# Mutational analysis of a minibinder against a Spiroplasma transposase family protein

The target was a transposase family protein from an unclassified Spiroplasma.

Target sequence: MTYFELKDKSDQYFRKIVGINKLVFNEILNILLEHQKLKTTIGGRPYKMSIEDRLVMSLRYLYENRTYHSIGAEYGMVDTTALRNIRSIEDILIKNNKFNNLTNKNIFLKRRIKK

Starting binder sequence: ESLEEFKKRIVEKYGKLVSALPTRNPDYYVAVYKEKGQYVMSLYEGDELQFQLGSNDRELMERLAKAMAEQ

All structures and effects on binding were computed with a model that scored the interface, and none was measured.

## 1. Gln50Asp/Gln71Glu

Gln50Asp/Gln71Glu was predicted to stabilize the complex relative to the starting binder and became the template, the design on which further mutations were made. On binder strand 4, Gln50 had no steady partner, whereas Asp50 formed a salt bridge with target Arg15 and a hydrogen bond with target Tyr63. At the binder's C-terminus, Glu71 gave up the glutamine's hydrogen bond to Arg15 and lay near the like-charged target Asp11. Asp50 therefore seemed the likelier source of the gain, although it was not tested alone.

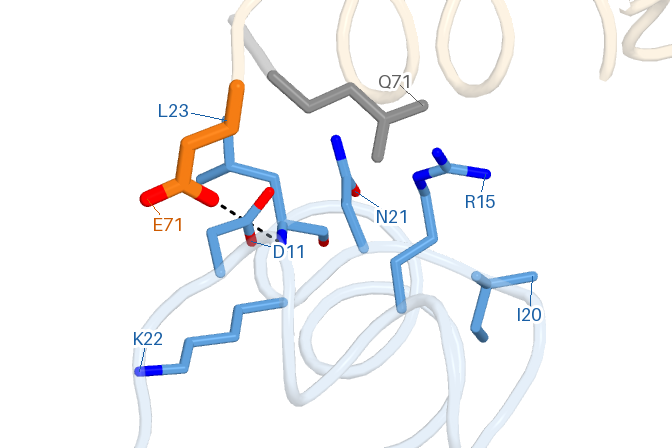
Gln71Glu near target Asp11, Arg15, Asn21 and Leu23, with the old side chain in gray, the new one in orange and target residues in blue. Only one of the repeated predictions is pictured each time, with dashes for its possible hydrogen bonds; a bond that most other predictions lack is treated as absent in the text.

## 2. Leu49Val/Met68Tyr

Computed binding went down sharply with Leu49Val/Met68Tyr. In the template, Met68 on helix 2 lay against target Arg15, Ile20, Asn21 and Val24, while Leu49 on strand 4 only grazed the target. The variant could not be placed reliably. A rigid aromatic ring may have fitted poorly where a flexible chain had been, but an effect of Val49 could not be excluded.

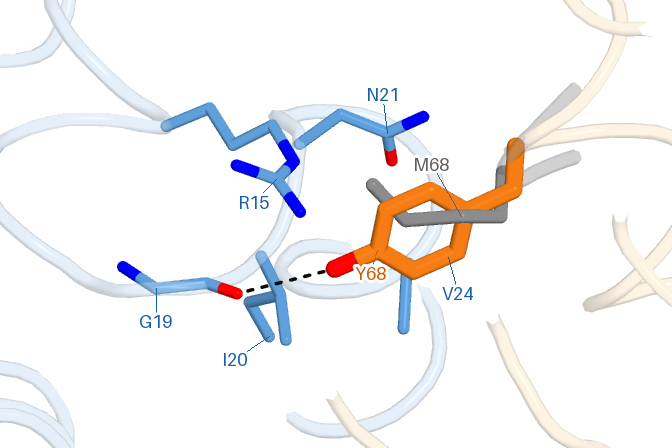
Met68Tyr beside target Arg15, Ile20, Asn21 and Val24.

## 3. Asn56Trp/Asp57Asn

The Asn56Trp/Asp57Asn variant was less likely to bind, by the model. Neither binder loop residue had a steady target contact in the template, and the variant's placement was uncertain, so contacts did not explain the decline.

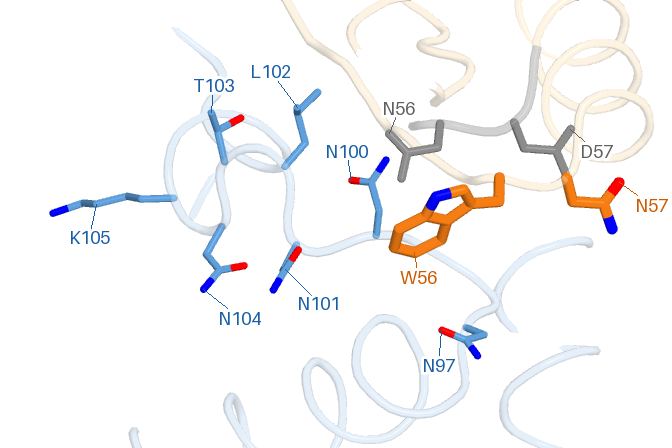
Asn56Trp/Asp57Asn near target Asn97 and Asn100 through Lys105.

## 4. Leu53Val/Asn56Ser

Leu53Val/Asn56Ser was computed to be strongly unfavorable. Leu53 on binder strand 4 had rested against target Leu109, while loop residue Asn56 had no regular partner. No dependable binding mode emerged. Valine preserved the hydrophobic character but may have been too short to maintain the contact.

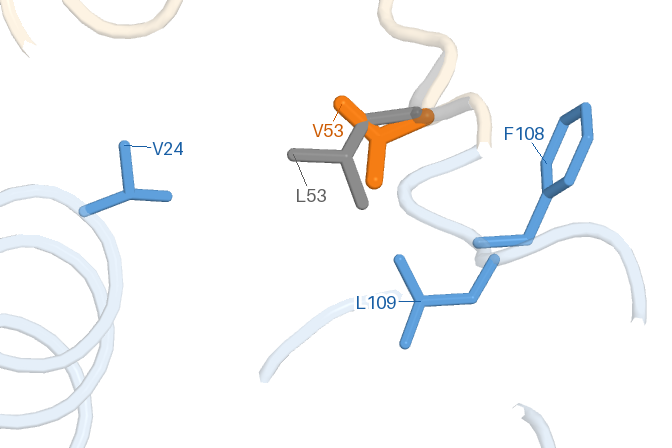
Leu53Val, overlaid on the template's pose, with target Val24, Phe108 and Leu109.

## 5. Gly54Leu/Asp57Val

Gly54Leu/Asp57Val was predicted to destabilize the complex greatly. Gly54 on binder strand 4 had brushed target Ile107 and Phe108, and binder Asp57 had no persistent contact. The model could not settle on an arrangement for the variant. A side chain at position 54 may have crowded the target loop, although the accompanying loss of charge could also have mattered.

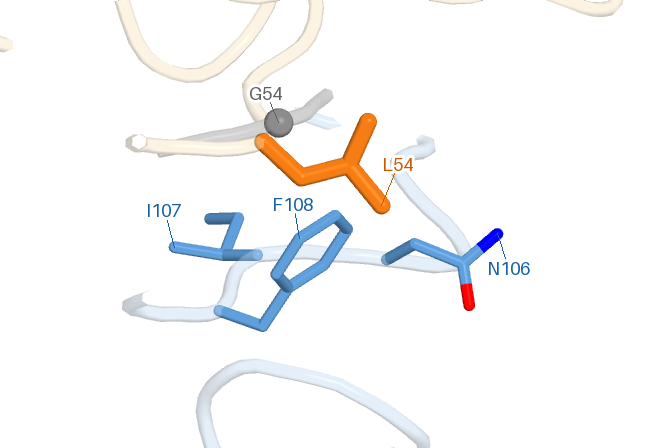
Gly54Leu, superposed on the template's pose, with target Asn106, Ile107 and Phe108.

## 6. Gln52Glu/Leu53Glu

Gln52Glu/Leu53Glu was far inferior to the template by the score. On binder strand 4, Gln52 had shared a backbone hydrogen bond with target Lys110, and Leu53 had touched target Leu109. The new contacts could not be assigned with confidence. Placing a carboxylate against a hydrophobic surface plausibly carried a desolvation cost.

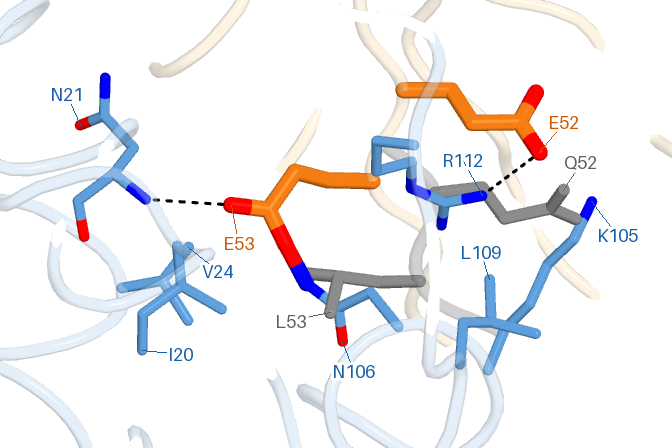
Gln52Glu/Leu53Glu with target Ile20, Val24, Lys105, Leu109 and Arg112.

## 7. Leu49Tyr/Leu64Met

With Leu49Tyr/Leu64Met, computed binding went down. Met64 on binder helix 2 kept the leucine's contact with target Glu27 and also reached target Phe99, while position 49 remained peripheral. The binder shifted, and its Glu71 gained a salt bridge to target Arg15. However, binder Asp50 lost its hydrogen bond to target Tyr63, and binder Phe51 and Met68 parted from target Gly19 and Arg15, respectively. These losses may have outweighed the gains.

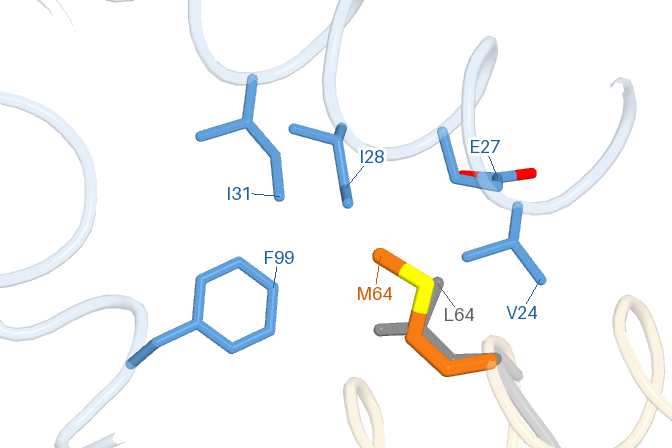
Leu64Met, with the old binder laid onto the new pose, near target Val24, Glu27, Ile31 and Phe99.

## 8. Asn56Trp/Met68Tyr

By the model, Asn56Trp/Met68Tyr was much less likely to bind. Of the two binder residues replaced, only Met68 had steadily engaged the target, around Ile20 and Asn21, and the variant gave no reliable complex. The large decline resembled that of variant 2, consistent with a poor fit for Tyr68, though neither variant isolated it.

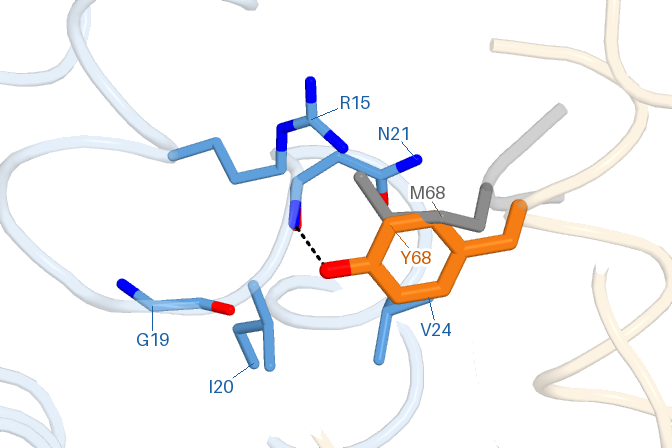
Met68Tyr with target Arg15, Gly19, Ile20, Asn21 and Val24.

## 9. Glu45Phe/Leu64Ala

Glu45Phe/Leu64Ala was computed to be highly unfavorable. Glu45 on binder strand 3 had no lasting target contact, whereas Leu64 on helix 2 had leaned on target Glu27. The variant's position was unresolved. Alanine may have removed useful packing, or the phenylalanine may have disturbed the binder itself.

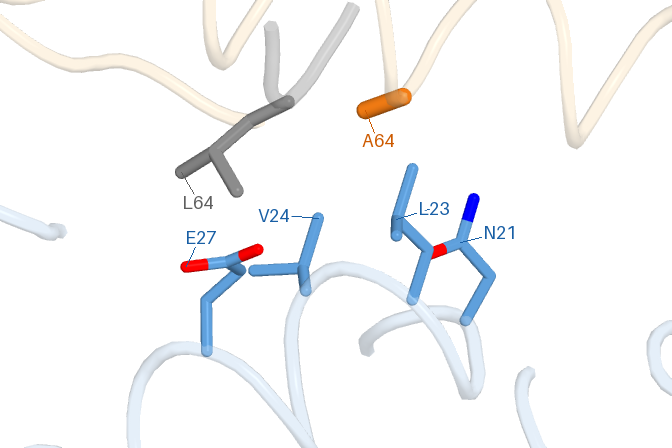
Leu64Ala opposite target Asn21, Leu23, Val24 and Glu27.

## 10. Gln52Arg/Ala67Leu

Computed binding went up with Gln52Arg/Ala67Leu, and this variant became the template. On binder helix 2, Leu67 retained the alanine's backbone hydrogen bond to target Asn21 and its contact with Leu23, and extended to target Glu27. Binder Arg52 lost the backbone hydrogen bond with target Lys110 and only skimmed target Ile107 through Leu109. Better coverage of the target helix by the larger leucine was a plausible explanation, but the two effects were not separated.

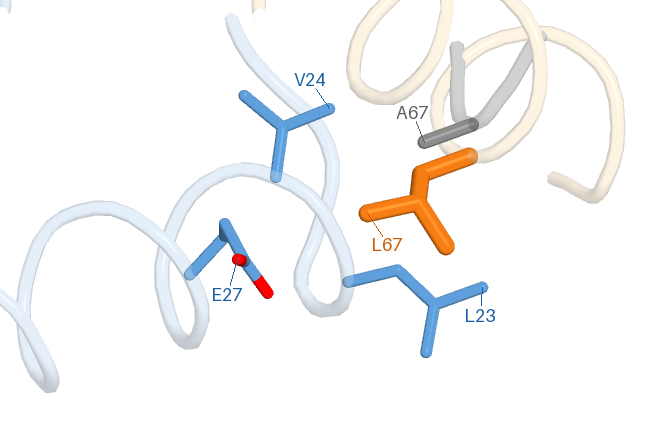
Ala67Leu facing target Leu23, Val24 and Glu27.

## 11. Tyr28His/Leu53Pro

Tyr28His/Leu53Pro was predicted to destabilize the complex severely. In the new template, Tyr28 on strand 2 hydrogen-bonded to target Arg15, and Leu53 nestled against target Phe99, Phe108 and Leu109. No trustworthy arrangement was found for the variant. Proline, which lacks a backbone amide hydrogen, may have distorted strand 4, and the shorter histidine may have failed to reach Arg15.

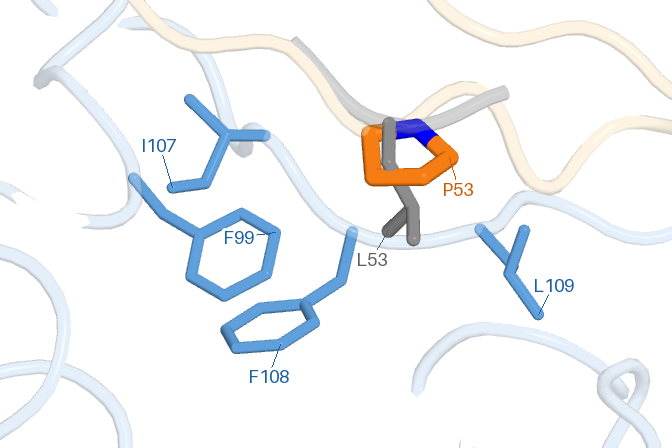
Leu53Pro, overlaid on the template's pose, with target Phe99, Phe108 and Leu109.

## 12. Leu53Asp/Ser55Gln

By the score, Leu53Asp/Ser55Gln was greatly inferior. Along strand 4, near the hydrophobic contacts of Leu53, binder Ser55 had hydrogen-bonded to the backbone of target Lys98. The variant could not be positioned with confidence. Aspartate probably suited the nonpolar patch poorly, and glutamine may have been too long to reproduce the serine's bond.

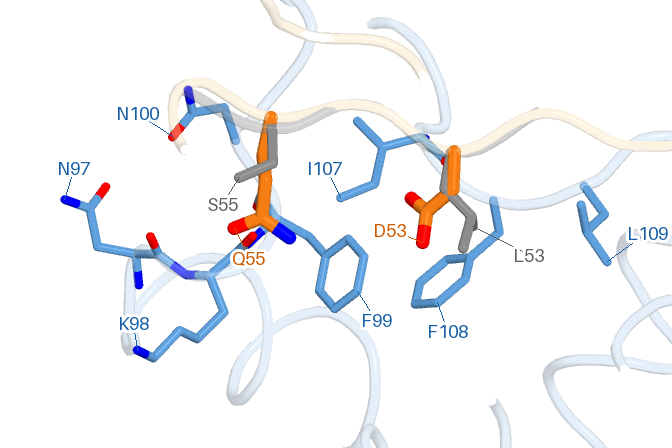
Leu53Asp/Ser55Gln, laid onto the template's pose, with target Lys98, Phe99, Phe108 and Leu109.

## 13. Gly54Val/Asn56Leu

Gly54Val/Asn56Leu made the design far less likely to bind, by the model. Binder Gly54 had lightly touched target Phe99, Asn100 and Ile107, and binder Asn56 had lain against Asn100. The variant's contacts remained uncertain. As in variant 5, the result suggested little room at position 54, with the second mutation again clouding the interpretation.

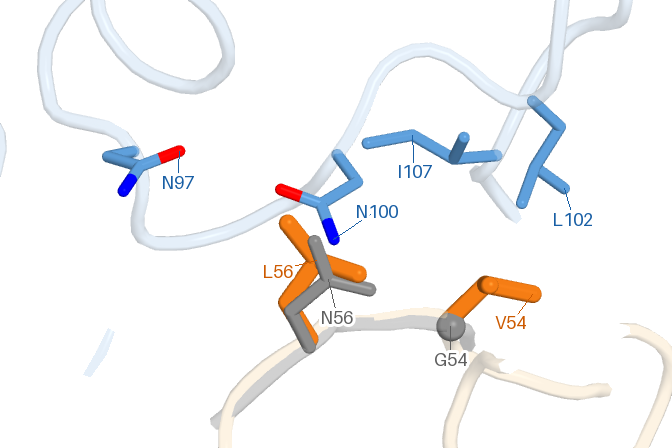
Gly54Val/Asn56Leu, superposed on the template's pose, with target Asn97, Asn100, Leu102 and Ile107.

## 14. Met68Leu/Glu71Asp

Met68Leu/Glu71Asp was computed to be unfavorable. Binder Leu68 kept the contact with target Val24 but not the methionine's contacts with Arg15, Ile20 and Asn21. Binder Glu71 had formed a salt bridge with Arg15 in this template, whereas Asp71 rested on target Leu23. The binder also moved, separating its Asp50 from target Tyr63. Both replacements had less reach, which may have accounted for the decline.

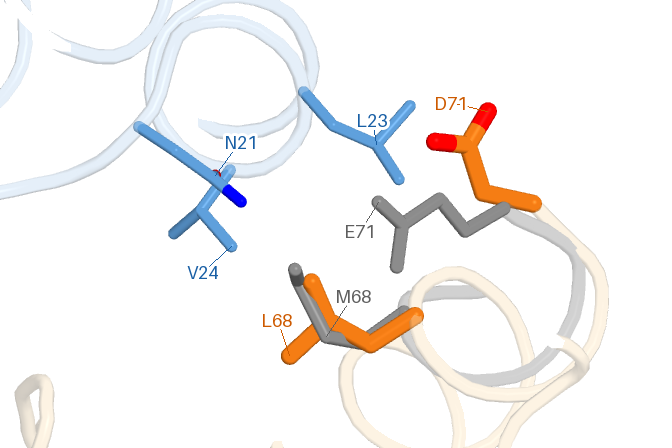
Met68Leu/Glu71Asp, with the old binder laid onto the new pose, near target Asn21, Leu23 and Val24.

## 15. Asp50Ala/Phe51Trp

Computed binding went down steeply with Asp50Ala/Phe51Trp. On binder strand 4, Ala50 lost the aspartate's salt bridge to target Arg15 and hydrogen bond to target Tyr63. Binder Trp51 kept the phenylalanine's contacts with target Gly19 and Ile20, exchanged Leu109 for Tyr63 and Phe108, and hydrogen-bonded to the Gly19 backbone. The missing carboxylate was the more evident explanation, although the bulkier ring might also have carried a cost.

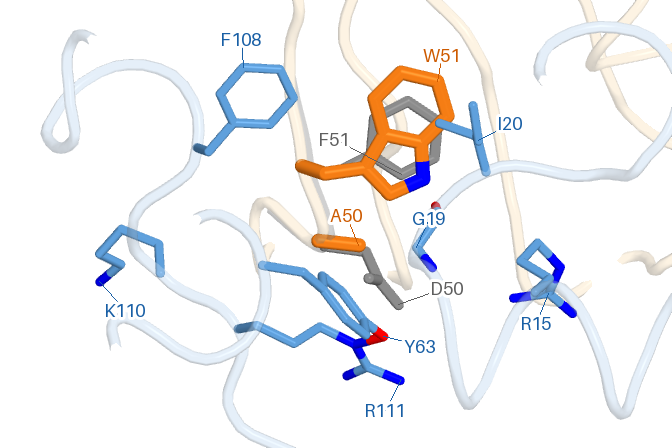
Asp50Ala/Phe51Trp among target Arg15, Gly19, Ile20, Tyr63 and Phe108.

## 16. Leu60Phe/Met68Gln

Leu60Phe/Met68Gln was superior to the template by the score, and both mutations were kept. On binder helix 2, Leu60 had touched only target Lys98, whereas Phe60 also reached the hydrophobic Ile31 and Phe99. Binder Gln68 lost the contact with target Arg15 but preserved those with Ile20, Asn21 and Val24, and added a hydrogen bond to the Asn21 backbone. Unbranched like methionine, glutamine appeared to fill similar space while supplying a polar tip. Either mutation, or both, could have produced the gain.

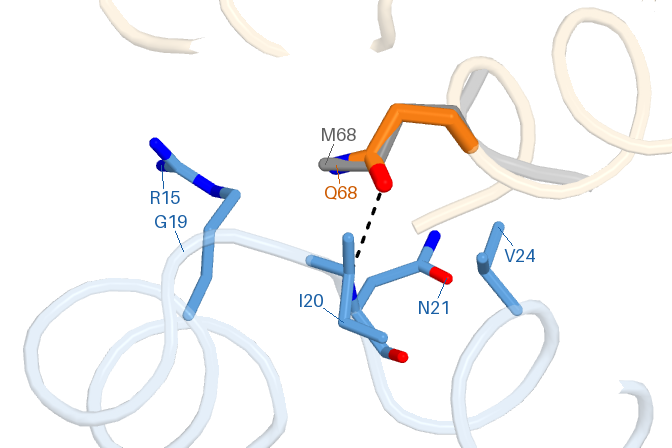
Met68Gln beside target Arg15, Ile20, Asn21 and Val24.

## Final design and target preferences

Variant 16 was the best design overall and was far more likely to bind than the starting sequence, by the model. It carried Gln50Asp/Gln52Arg/Leu60Phe/Ala67Leu/Met68Gln/Gln71Glu, and its interface was predicted with confidence.

Final binder sequence: ESLEEFKKRIVEKYGKLVSALPTRNPDYYVAVYKEKGQYVMSLYEGDELDFRLGSNDREFMERLAKLQAEE

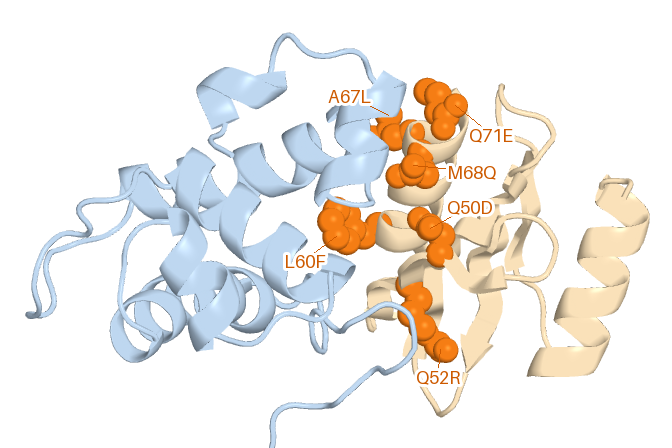
The final complex, with the target in pale blue, the binder in pale orange and side chains that differ from the start as orange spheres.

The predictions favored an interface carried by binder strand 4 and helix 2, although the pairing of mutations left each positional preference an inference. On the strand, they favored aspartate at position 50, which hydrogen-bonded to target Tyr63 and, in earlier templates, paired with target Arg15. Hydrophobic side chains suited positions 51 and 53, with phenylalanine against target Gly19, Ile20 and Tyr63, and leucine against target Phe99. Small residues were retained at 54 and 55, where glycine left room and serine bonded to the backbone of target Lys98.

On the helix, the predictions favored an aromatic ring at position 60 against target Ile31 and Phe99, and leucines at 64 and 67 along target Leu23, Val24 and Glu27. Position 68 appeared to need a long, unbranched chain, with glutamine able to bond to target Asn21. Salt bridges from binder Asp57 and Arg63 to target Lys98 and Glu27, respectively, accompanied this packing.

The changes to avoid, judging from variants with lower computed binding, were removal of the carboxylate at 50, valine, proline or an acidic residue at 53, added bulk at 54, alanine or methionine at 64, and tyrosine or leucine at 68. No variant mutated at binder position 49 or 56 was computed to be favorable.